Target, twitching motility protein PilT from Actinomycetota: MSLVLDAGALLAIDRRDRQVGAILRVAQQERIAVRTSPAAVAQVWRHGARQAQLAKILAGVAAPPLDLETGRRLGALLGVAGGSDVVDAHVASLARADDRVLTSDPDDLRDLLDALAVEADVVRV

Starting minibinder: MREEYENLSDEEVVRRIVEFLEEQSDEDYSEEEGRALYEILRWFMVPGRRERSGRRLTASLAA

In silico complex, binder last:
């Protein structure tokens, strides 16, 4: 069971959102696993020296690679869901049953999780 | 960790969350802020109190 972060959640960390920062500090203390997509990181990472909070949080976050096999699975998912957002698809694909996905766009993530038939919850940040 | 929280009331776990956050910073956290975090994290912290959902739950950290 884990937390999954999309690009909007990463951006909230970067802007030092009080509640998102707090949830991640508690999750780290309680050893709750946290995952994100490297592609979501690419959407928000610009200058590491100016993004110290994001860098600190990412040090404790797992970022499974978007390899060729994963790319094929995401393409099939997007075909079923009728979408084109590869990054959201990768984030959704990291979720397992009983995980919670932190996102700024819960409707898009919910549609992808429905297509995956994954019973994960969505948390708007 | 989970057995520890299973023996505490929801209110007591919320207080522990608030206490931890205040120890890590000079900021004050309200019980309401602690409850909002607990609603998201209870699923992992106190698995004996999980609700089985037939639909995905959407929660919000926004005010």
């Amino acid at each position: 069971m884990s937390l999954v972060l999309d690009a909007g959640a990463l951006l909230a960390i970067d802007r030092r959102d009080r509640q998102v920062g707090a949830i991640l500090r508690v999750a780290q203390q309680e050893r709750i696993a946290v995952r994100t997509s490297p592609a979501a990181v690419a959407q928000v990472w610009r200058h590491g020296a100016r993004q110290a909070q994001l860098a600190k949080i990412l040090a404790g976050v797992a970022a499974p690679p978007l390899d060729l096999e994963t790319g094929r699975r995401l393409g099939a998912l997007l075909g079923v869901a009728g979408g084109s957002d590869v990054v959201d698809a990768h984030v959704a694909s990291l979720a397992r049953a009983d995980d919670r996905v932190l996102t700024s766009d819960p409707d898009d993530l919910r549609d992808l999780l429905d297509a995956l038939a994954v019973e994960a919850d969505v948390v708007r940040v | 960790m989970r057995e520890e929280y299973e023996n505490l009331s929801d209110e007591e776990v919320v207080r522990r969350i608030v206490e931890f956050l205040e120890e890590q910073s000079d900021e004050d956290y309200s019980e309401e802020e602690g409850r909002a975090l607990y609603e998201i994290l209870r699923w992992f912290m106190v698995p004996g109190r999980r609700e089985r959902s037939g639909r995905r739950l959407t929660a919000s950290l926004a005010a």

All structures here were computed rather than measured, so every effect on binding is a prediction.

## Mutant 1

S53A/T58L: binder predicted to be looser than the reference, which was the starting design. Binder S53, in a loop, had no steady contact, while T58, on the binder's strand, hydrogen-bonded to target R110. Leucine has no hydroxyl to make that bond, a plausible cost, although the mutant could not be placed reliably on the target. Neither edit was kept.

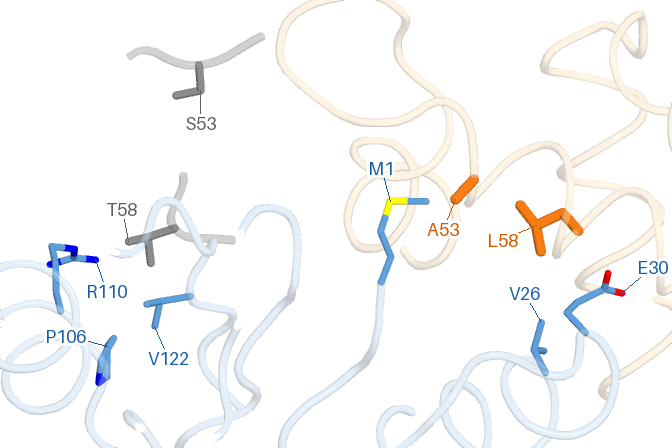
S53A/T58L laid onto the reference pose, with old side chains gray, new ones orange and target residues, including R110 and V122, blue. Throughout, dashed lines are the polar contacts of just the one model drawn; some don't hold up in repeat predictions, and the text doesn't count them.

## Mutant 2

F44Y/L57I was predicted to impair binding and was dropped. Binder F44, in helix 3, had nestled among target M1, S2, L3, I32 and R100, while L57 paired its backbone with target V122. Tyrosine may have pushed a hydroxyl into a largely nonpolar site, but the uncertain pose left either edit a possible cause.

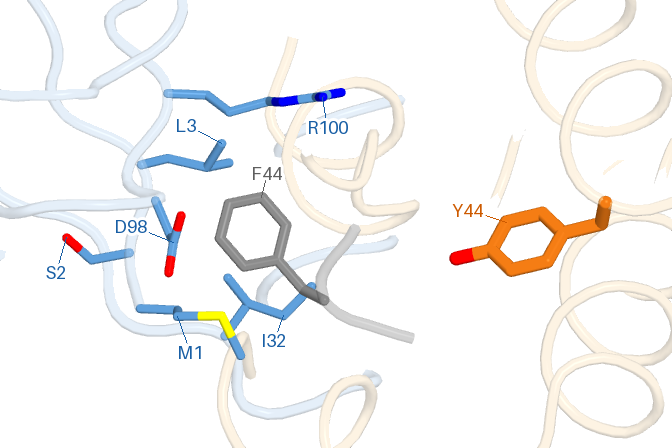
F44Y on the reference pose, near target M1, L3, I32 and R100.

## Mutant 3

In this binder, R16Y/A59I boosted predicted binding. Binder R16, in helix 2, had no lasting contact, whereas Y16 lay against target E30 and hydrogen-bonded to it. I59 retained alanine's backbone bonds to target V122 and R124 and added packing against V123, as suits a branched, strand-favoring residue. Either edit could have helped, and both entered the reference.

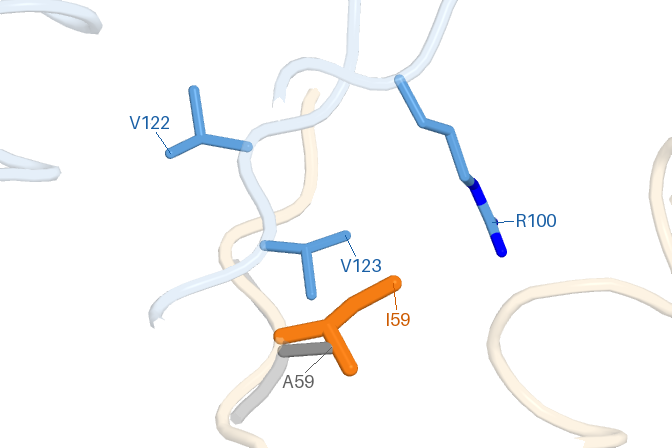
A59I beside target R100, V122 and V123.

## Mutant 4

Under L21D/R52M/R56Q/I59L, modelled binding was far worse, and the reference stood. Binder L21 had covered target A22 and V26, a nonpolar patch ill suited to aspartate. The arginine edits removed the charges behind salt bridges from R52 to target D98 and D121 and from R56 to target D114. I59L reshaped the side chain beside target V123. No dependable pose emerged to separate these effects.

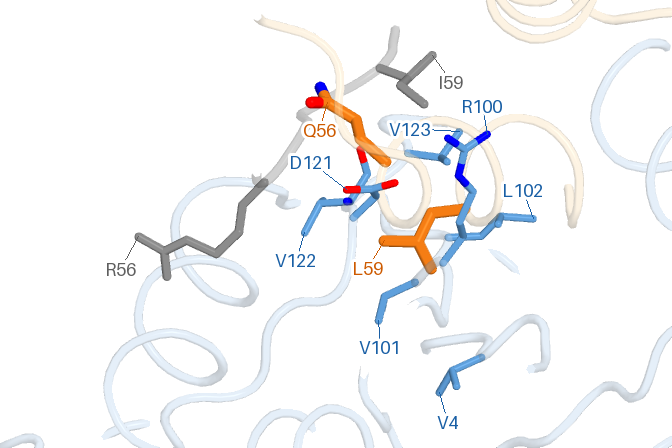
R56Q and I59L on the reference pose, near target D121, V122 and V123.

## Mutant 5

Y16H/F44V: binder predicted to be much looser than the reference, so both edits were discarded. The model found no convincing placement. Histidine changed the binder's contact with target E30, and valine was probably too small to fill the space F44 had occupied among target M1, L3 and I32.

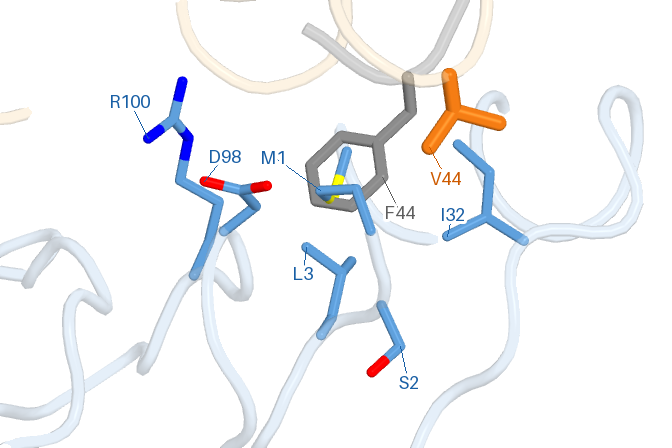
F44V with target M1, S2, L3, I32, D98 and R100.

## Mutant 6

Y29W/I40V was predicted to improve binding and became the reference. In the loop before binder helix 3, W29 gave up tyrosine's hydrogen bond to target R25, but its broader ring reached A22 as well as R18. V40 preserved isoleucine's contacts with target I23, V123 and R100. Binder R56 also gained hydrogen bonds to the backbone of target L113 and V118, so the benefit may have been spread out.

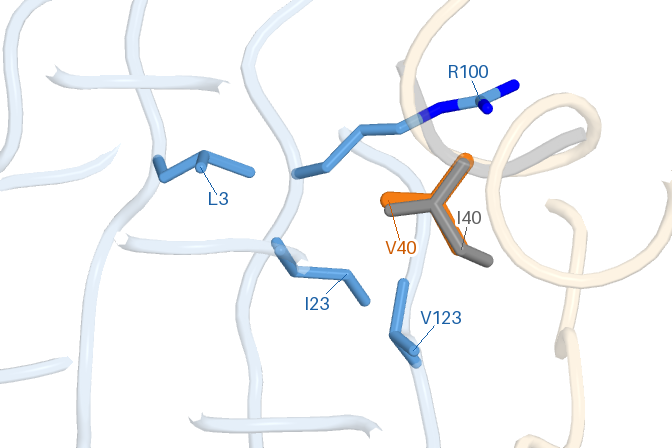
I40V among target L3, I23, R100 and V123.

## Mutant 7

In this binder, R2S/S60D sharply reduced predicted binding, and the pair was rejected. Binder R2, in helix 1, had formed a salt bridge with target E30, though it also sat near the like-charged R31. S60, on the strand, had only grazed target R124. The mutant had no reliable pose, and the old contacts did not establish why it fell so far.

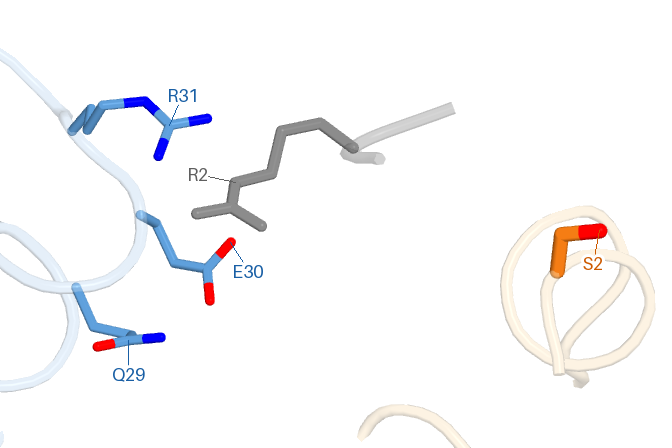
R2S on the reference pose, beside target Q29, E30 and R31.

## Mutant 8

Under Y16N/F44V, computed binding was far worse, leaving the reference unchanged. Binder Y16 had hydrogen-bonded to target E30, and F44 had sat against target L3, I32 and their neighbors. As in mutant 5, the placement was uncertain. The shared valine made lost bulk at 44 a suspect, but both mutants also replaced Y16 with a smaller polar residue.

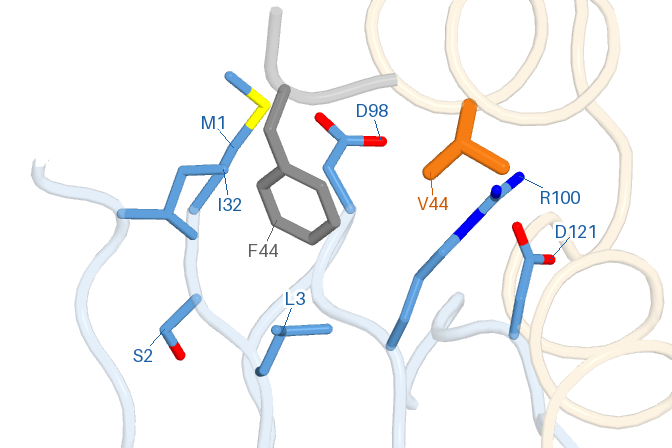
F44V on the reference pose, near target M1, L3, I32 and R100.

## Mutant 9

W43P/S60D: binder predicted to be tighter than the reference, and both edits were adopted. P43, in helix 3, lost tryptophan's contacts with target D98 but still touched R100. D60 turned a glancing contact with target R124 into a salt bridge, a plausible source of the gain, and binder Q24 newly engaged target R25. Aspartate at 60 was therefore not enough by itself to explain mutant 7.

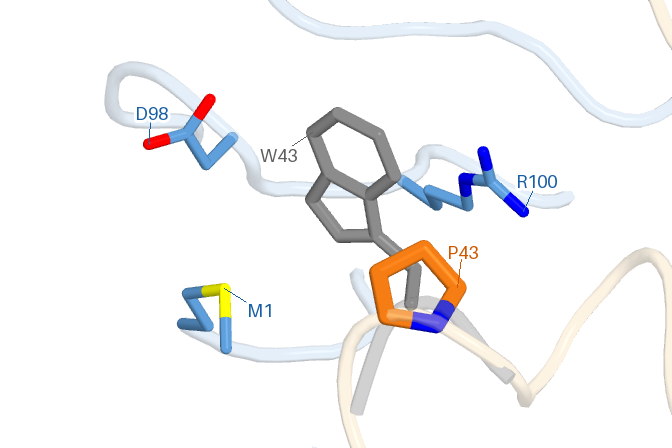
W43P beside target M1, D98 and R100.

## Mutant 10

E3P/Q24E was expected to make little difference to binding and was not carried forward. Binder position 3 had no steady contact before or after. In helix 2, E24 exchanged glutamine's hydrogen bond to target R25 for a salt bridge. The charges matched, but exposed ion pairs compete with water and often add little.

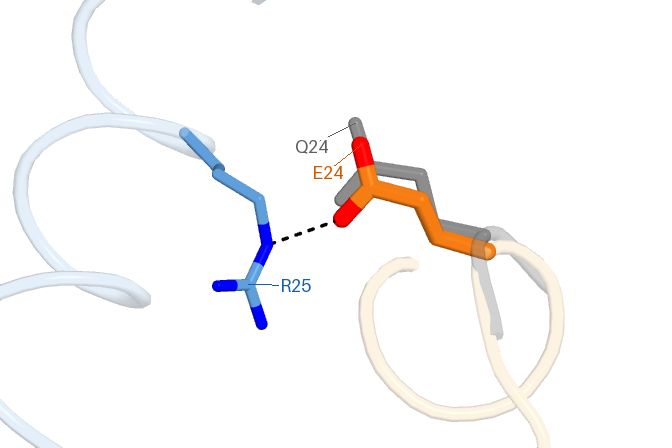
Q24E next to target R25.

## Mutant 11

In this binder, L37Q/L61M greatly reduced modelled binding, and neither edit was retained. Binder L37, in helix 3, had rested on target Q19 and I23, while L61, just past the strand, touched I23 and V123. A polar amide at 37 and a more flexible chain at 61 may have loosened this hydrophobic cluster, though no trustworthy pose was available to confirm it.

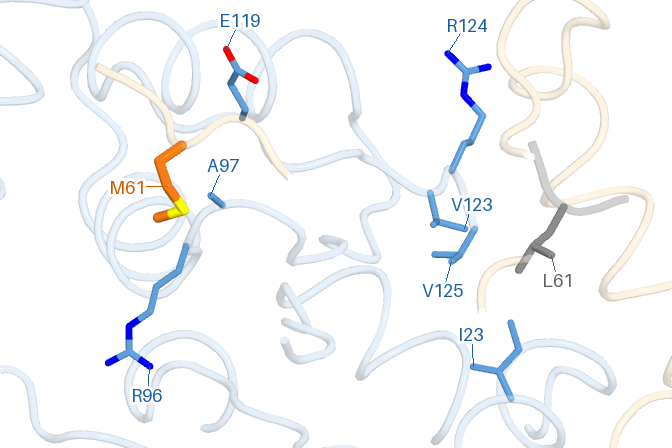
L61M on the reference pose, near target I23, V123 and R124.

## Mutant 12

Under Q24N/L37F, predicted binding was far worse, and the reference held. Asparagine shortened the binder side chain that had reached target R25, and phenylalanine put a rigid ring where leucine had met target Q19 and I23. Crowding at 37 was a reasonable guess, but the mutant did not settle into a clear pose.

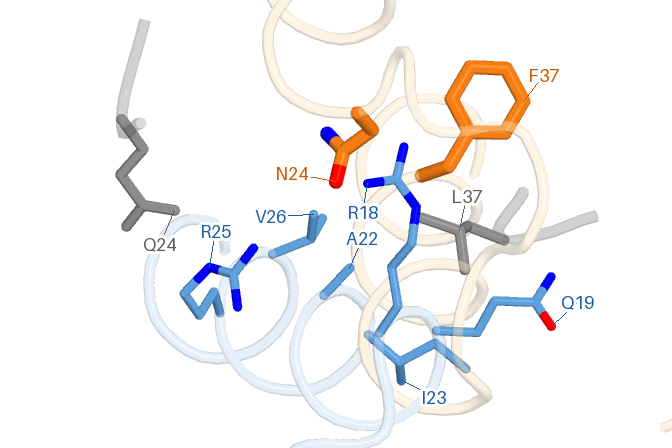
L37F and Q24N on the reference pose, along target Q19, A22, I23, R25 and V26.

## Mutant 13

W29E/T58Y: binder modelled as much looser than the reference, so the pair was set aside. Glutamate removed the binder ring that had covered target R18 and A22. Tyrosine replaced the compact threonine that hydrogen-bonded to target R110 and leaned on V122. The pose was unresolved, but as in mutant 1, a larger residue at 58 accompanied a predicted loss.

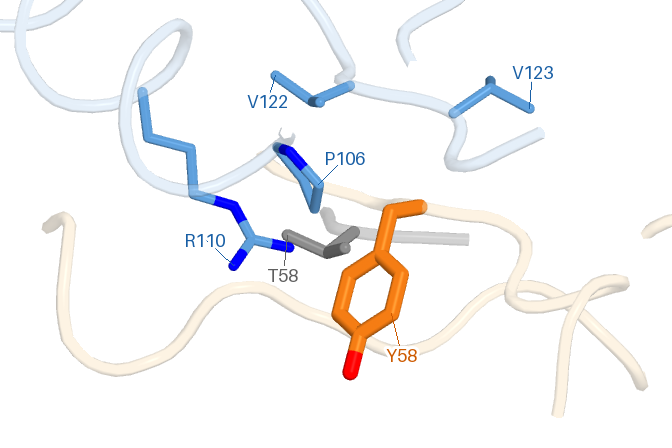
T58Y with target P106, R110, V122 and V123.

## Mutant 14

R2P/Q24E/S25T/L37V was predicted to improve binding, and the whole set entered the reference. Binder V37 touched target A22, I23 and V26, where leucine had touched Q19 and I23. E24 stayed against target R25, now without a hydrogen bond or salt bridge, and T25 joined it there. Position 2 had no steady contact with the target before or after.

Binder I17 and L41 also gained packing on target V26 and L3, respectively. The smaller valine may have let the helices seat more closely, although it was not tested alone.

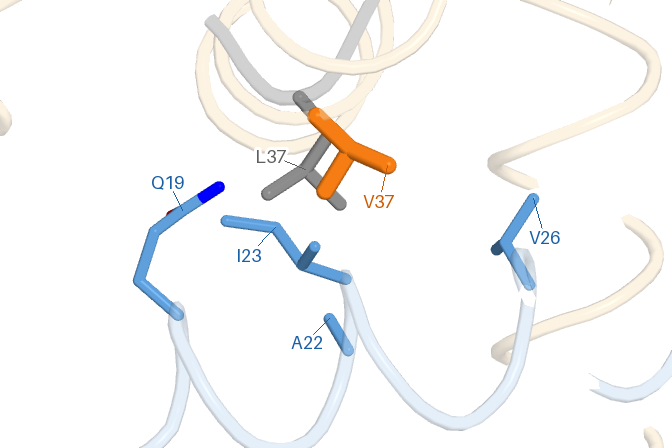
L37V facing target Q19, A22, I23 and V26.

## Mutant 15

In this binder, N7K/E32A did not appreciably alter predicted binding, and the reference remained. Neither binder position, in helices 1 and 3, had a steady target contact before or after, which probably explained why the charge changes mattered so little.

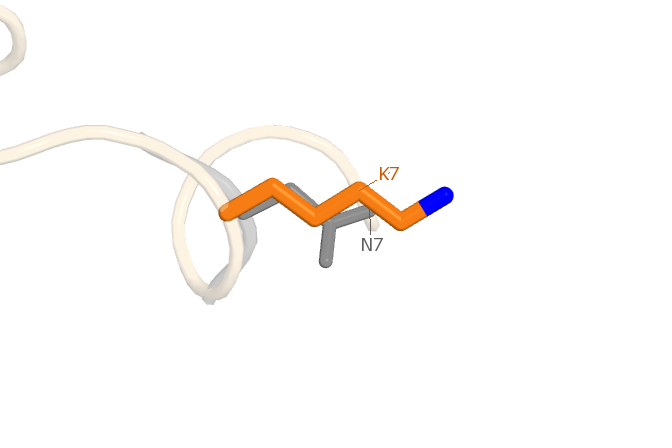
N7K, with no target residue close enough to be drawn.

## Mutant 16

Under F20Y/V37K, modelled binding was far worse, and both edits were abandoned. Binder F20, in helix 2, had lain across target R25, V26 and Q29, and V37 against A22, I23 and V26. No secure pose was found. Adding a hydroxyl and a charge around target V26 probably made this surface costly to bury.

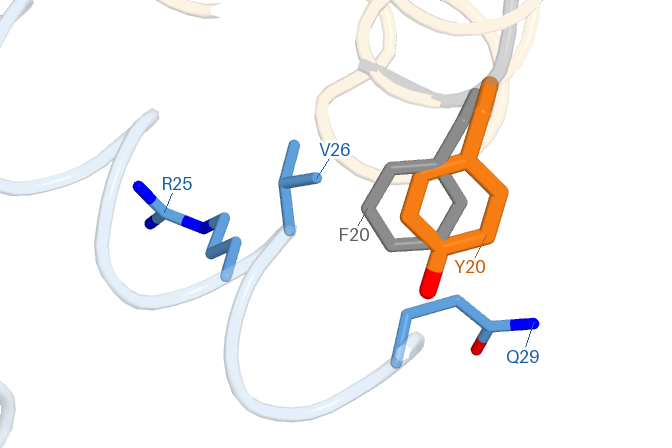
F20Y on the reference pose, beside target R25, V26 and Q29.

## Mutant 17

L21M/L41T/M45E/L61Y: binder predicted to be much looser than the reference, and no edit was kept. Binder M21 touched target A22 and R25 but left V26, while T41 held I23 and V26 but lost L3. E45 lost methionine's contact with target E30, perhaps through charge repulsion. Y61 reached target D17, Q19, V20 and V125, giving up V123 and the backbone pairing with R124. The new contacts apparently could not replace the lost packing and pairing.

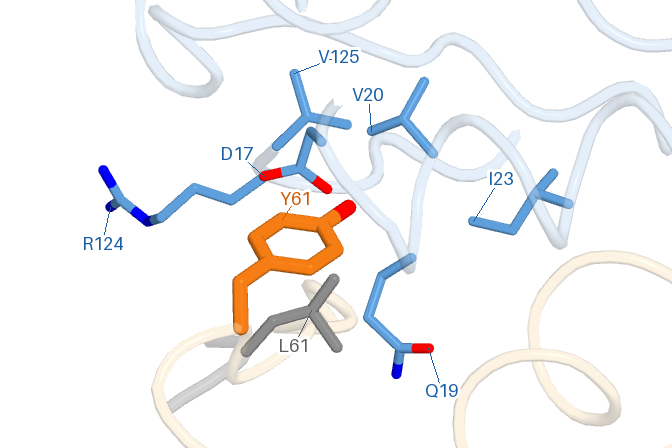
L61Y near target D17, Q19, V20 and V125, with the old binder laid onto the new pose.

## Mutant 18

Y16F/E39A was predicted to leave binding about the same and was not adopted. Binder F16 lost the hydrogen bond to target E30 and only brushed it, suggesting that the tyrosine hydroxyl was dispensable. A39, in helix 3, preserved glutamate's hydrogen bond to target R100, which ran through the backbone.

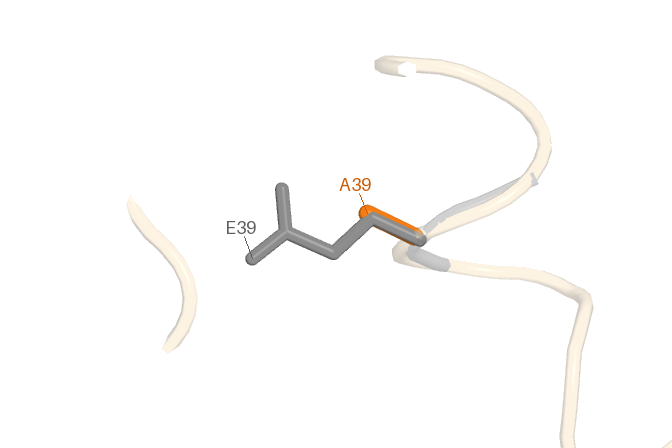
E39A, with no target residue near enough to be shown.

## Mutant 19

In this binder, G48S/E51P had little effect on computed binding, so the reference stayed. Both sites lay in the loop after binder helix 3, where position 48 made no steady contact in either form. P51 gave up glutamate's salt bridge with target R100, which seemed to have contributed little.

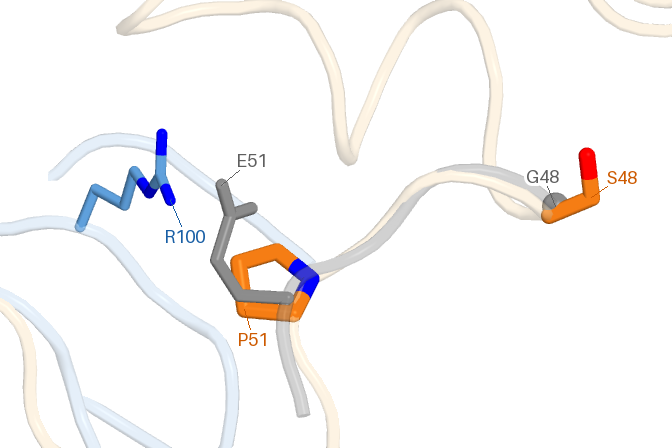
E51P and G48S near target R100.

## Overall best design

Mutant 14 was the best design, with a confidently modelled interface and predicted binding far better than at the start. It carried R2P/R16Y/Q24E/S25T/Y29W/L37V/I40V/W43P/A59I/S60D.

Final sequence: MPEEYENLSDEEVVRYIVEFLEEETDEDWSEEEGRAVYEVLRPFMVPGRRERSGRRLTIDLAA

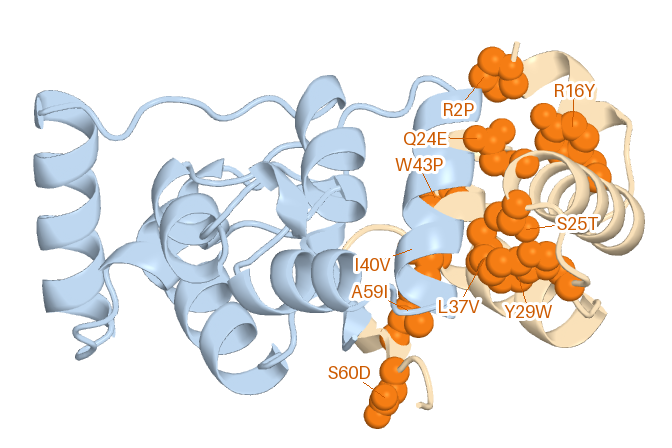
The final complex, with the target pale blue, the binder pale orange and side chains that differ from the start as orange spheres.

## What this target wants

The predictions favored nonpolar coverage of target A22, I23 and V26 and the neighboring L3 and I32. The binder supplied it with phenylalanine at 20 and 44, leucine at 21 and 41, and compact valine at 37 and 40. Tryptophan at 29 extended the cover to target R18, and an aromatic ring at 16, with or without a hydroxyl, sat near E30.

They also favored a binder strand paired with target V122 and R124, with threonine at 58 bonding to R110, isoleucine at 59 and leucine at 61 against V123, and aspartate at 60 facing R124. Around the rim, binder E27 and E33 matched target R18, R50 matched D98, and R56 matched D114 and E119. Binder positions 3, 7, 32, 39, 48 and 51 tolerated the changes tried.

Every mutant combined edits, so the cautions remained inferences. The predictions argued against polar or charged residues at 21, 37 and 41, a large ring at 37, valine or tyrosine at 44, loss of the ring at 29, and bulkier side chains at 58 or 61.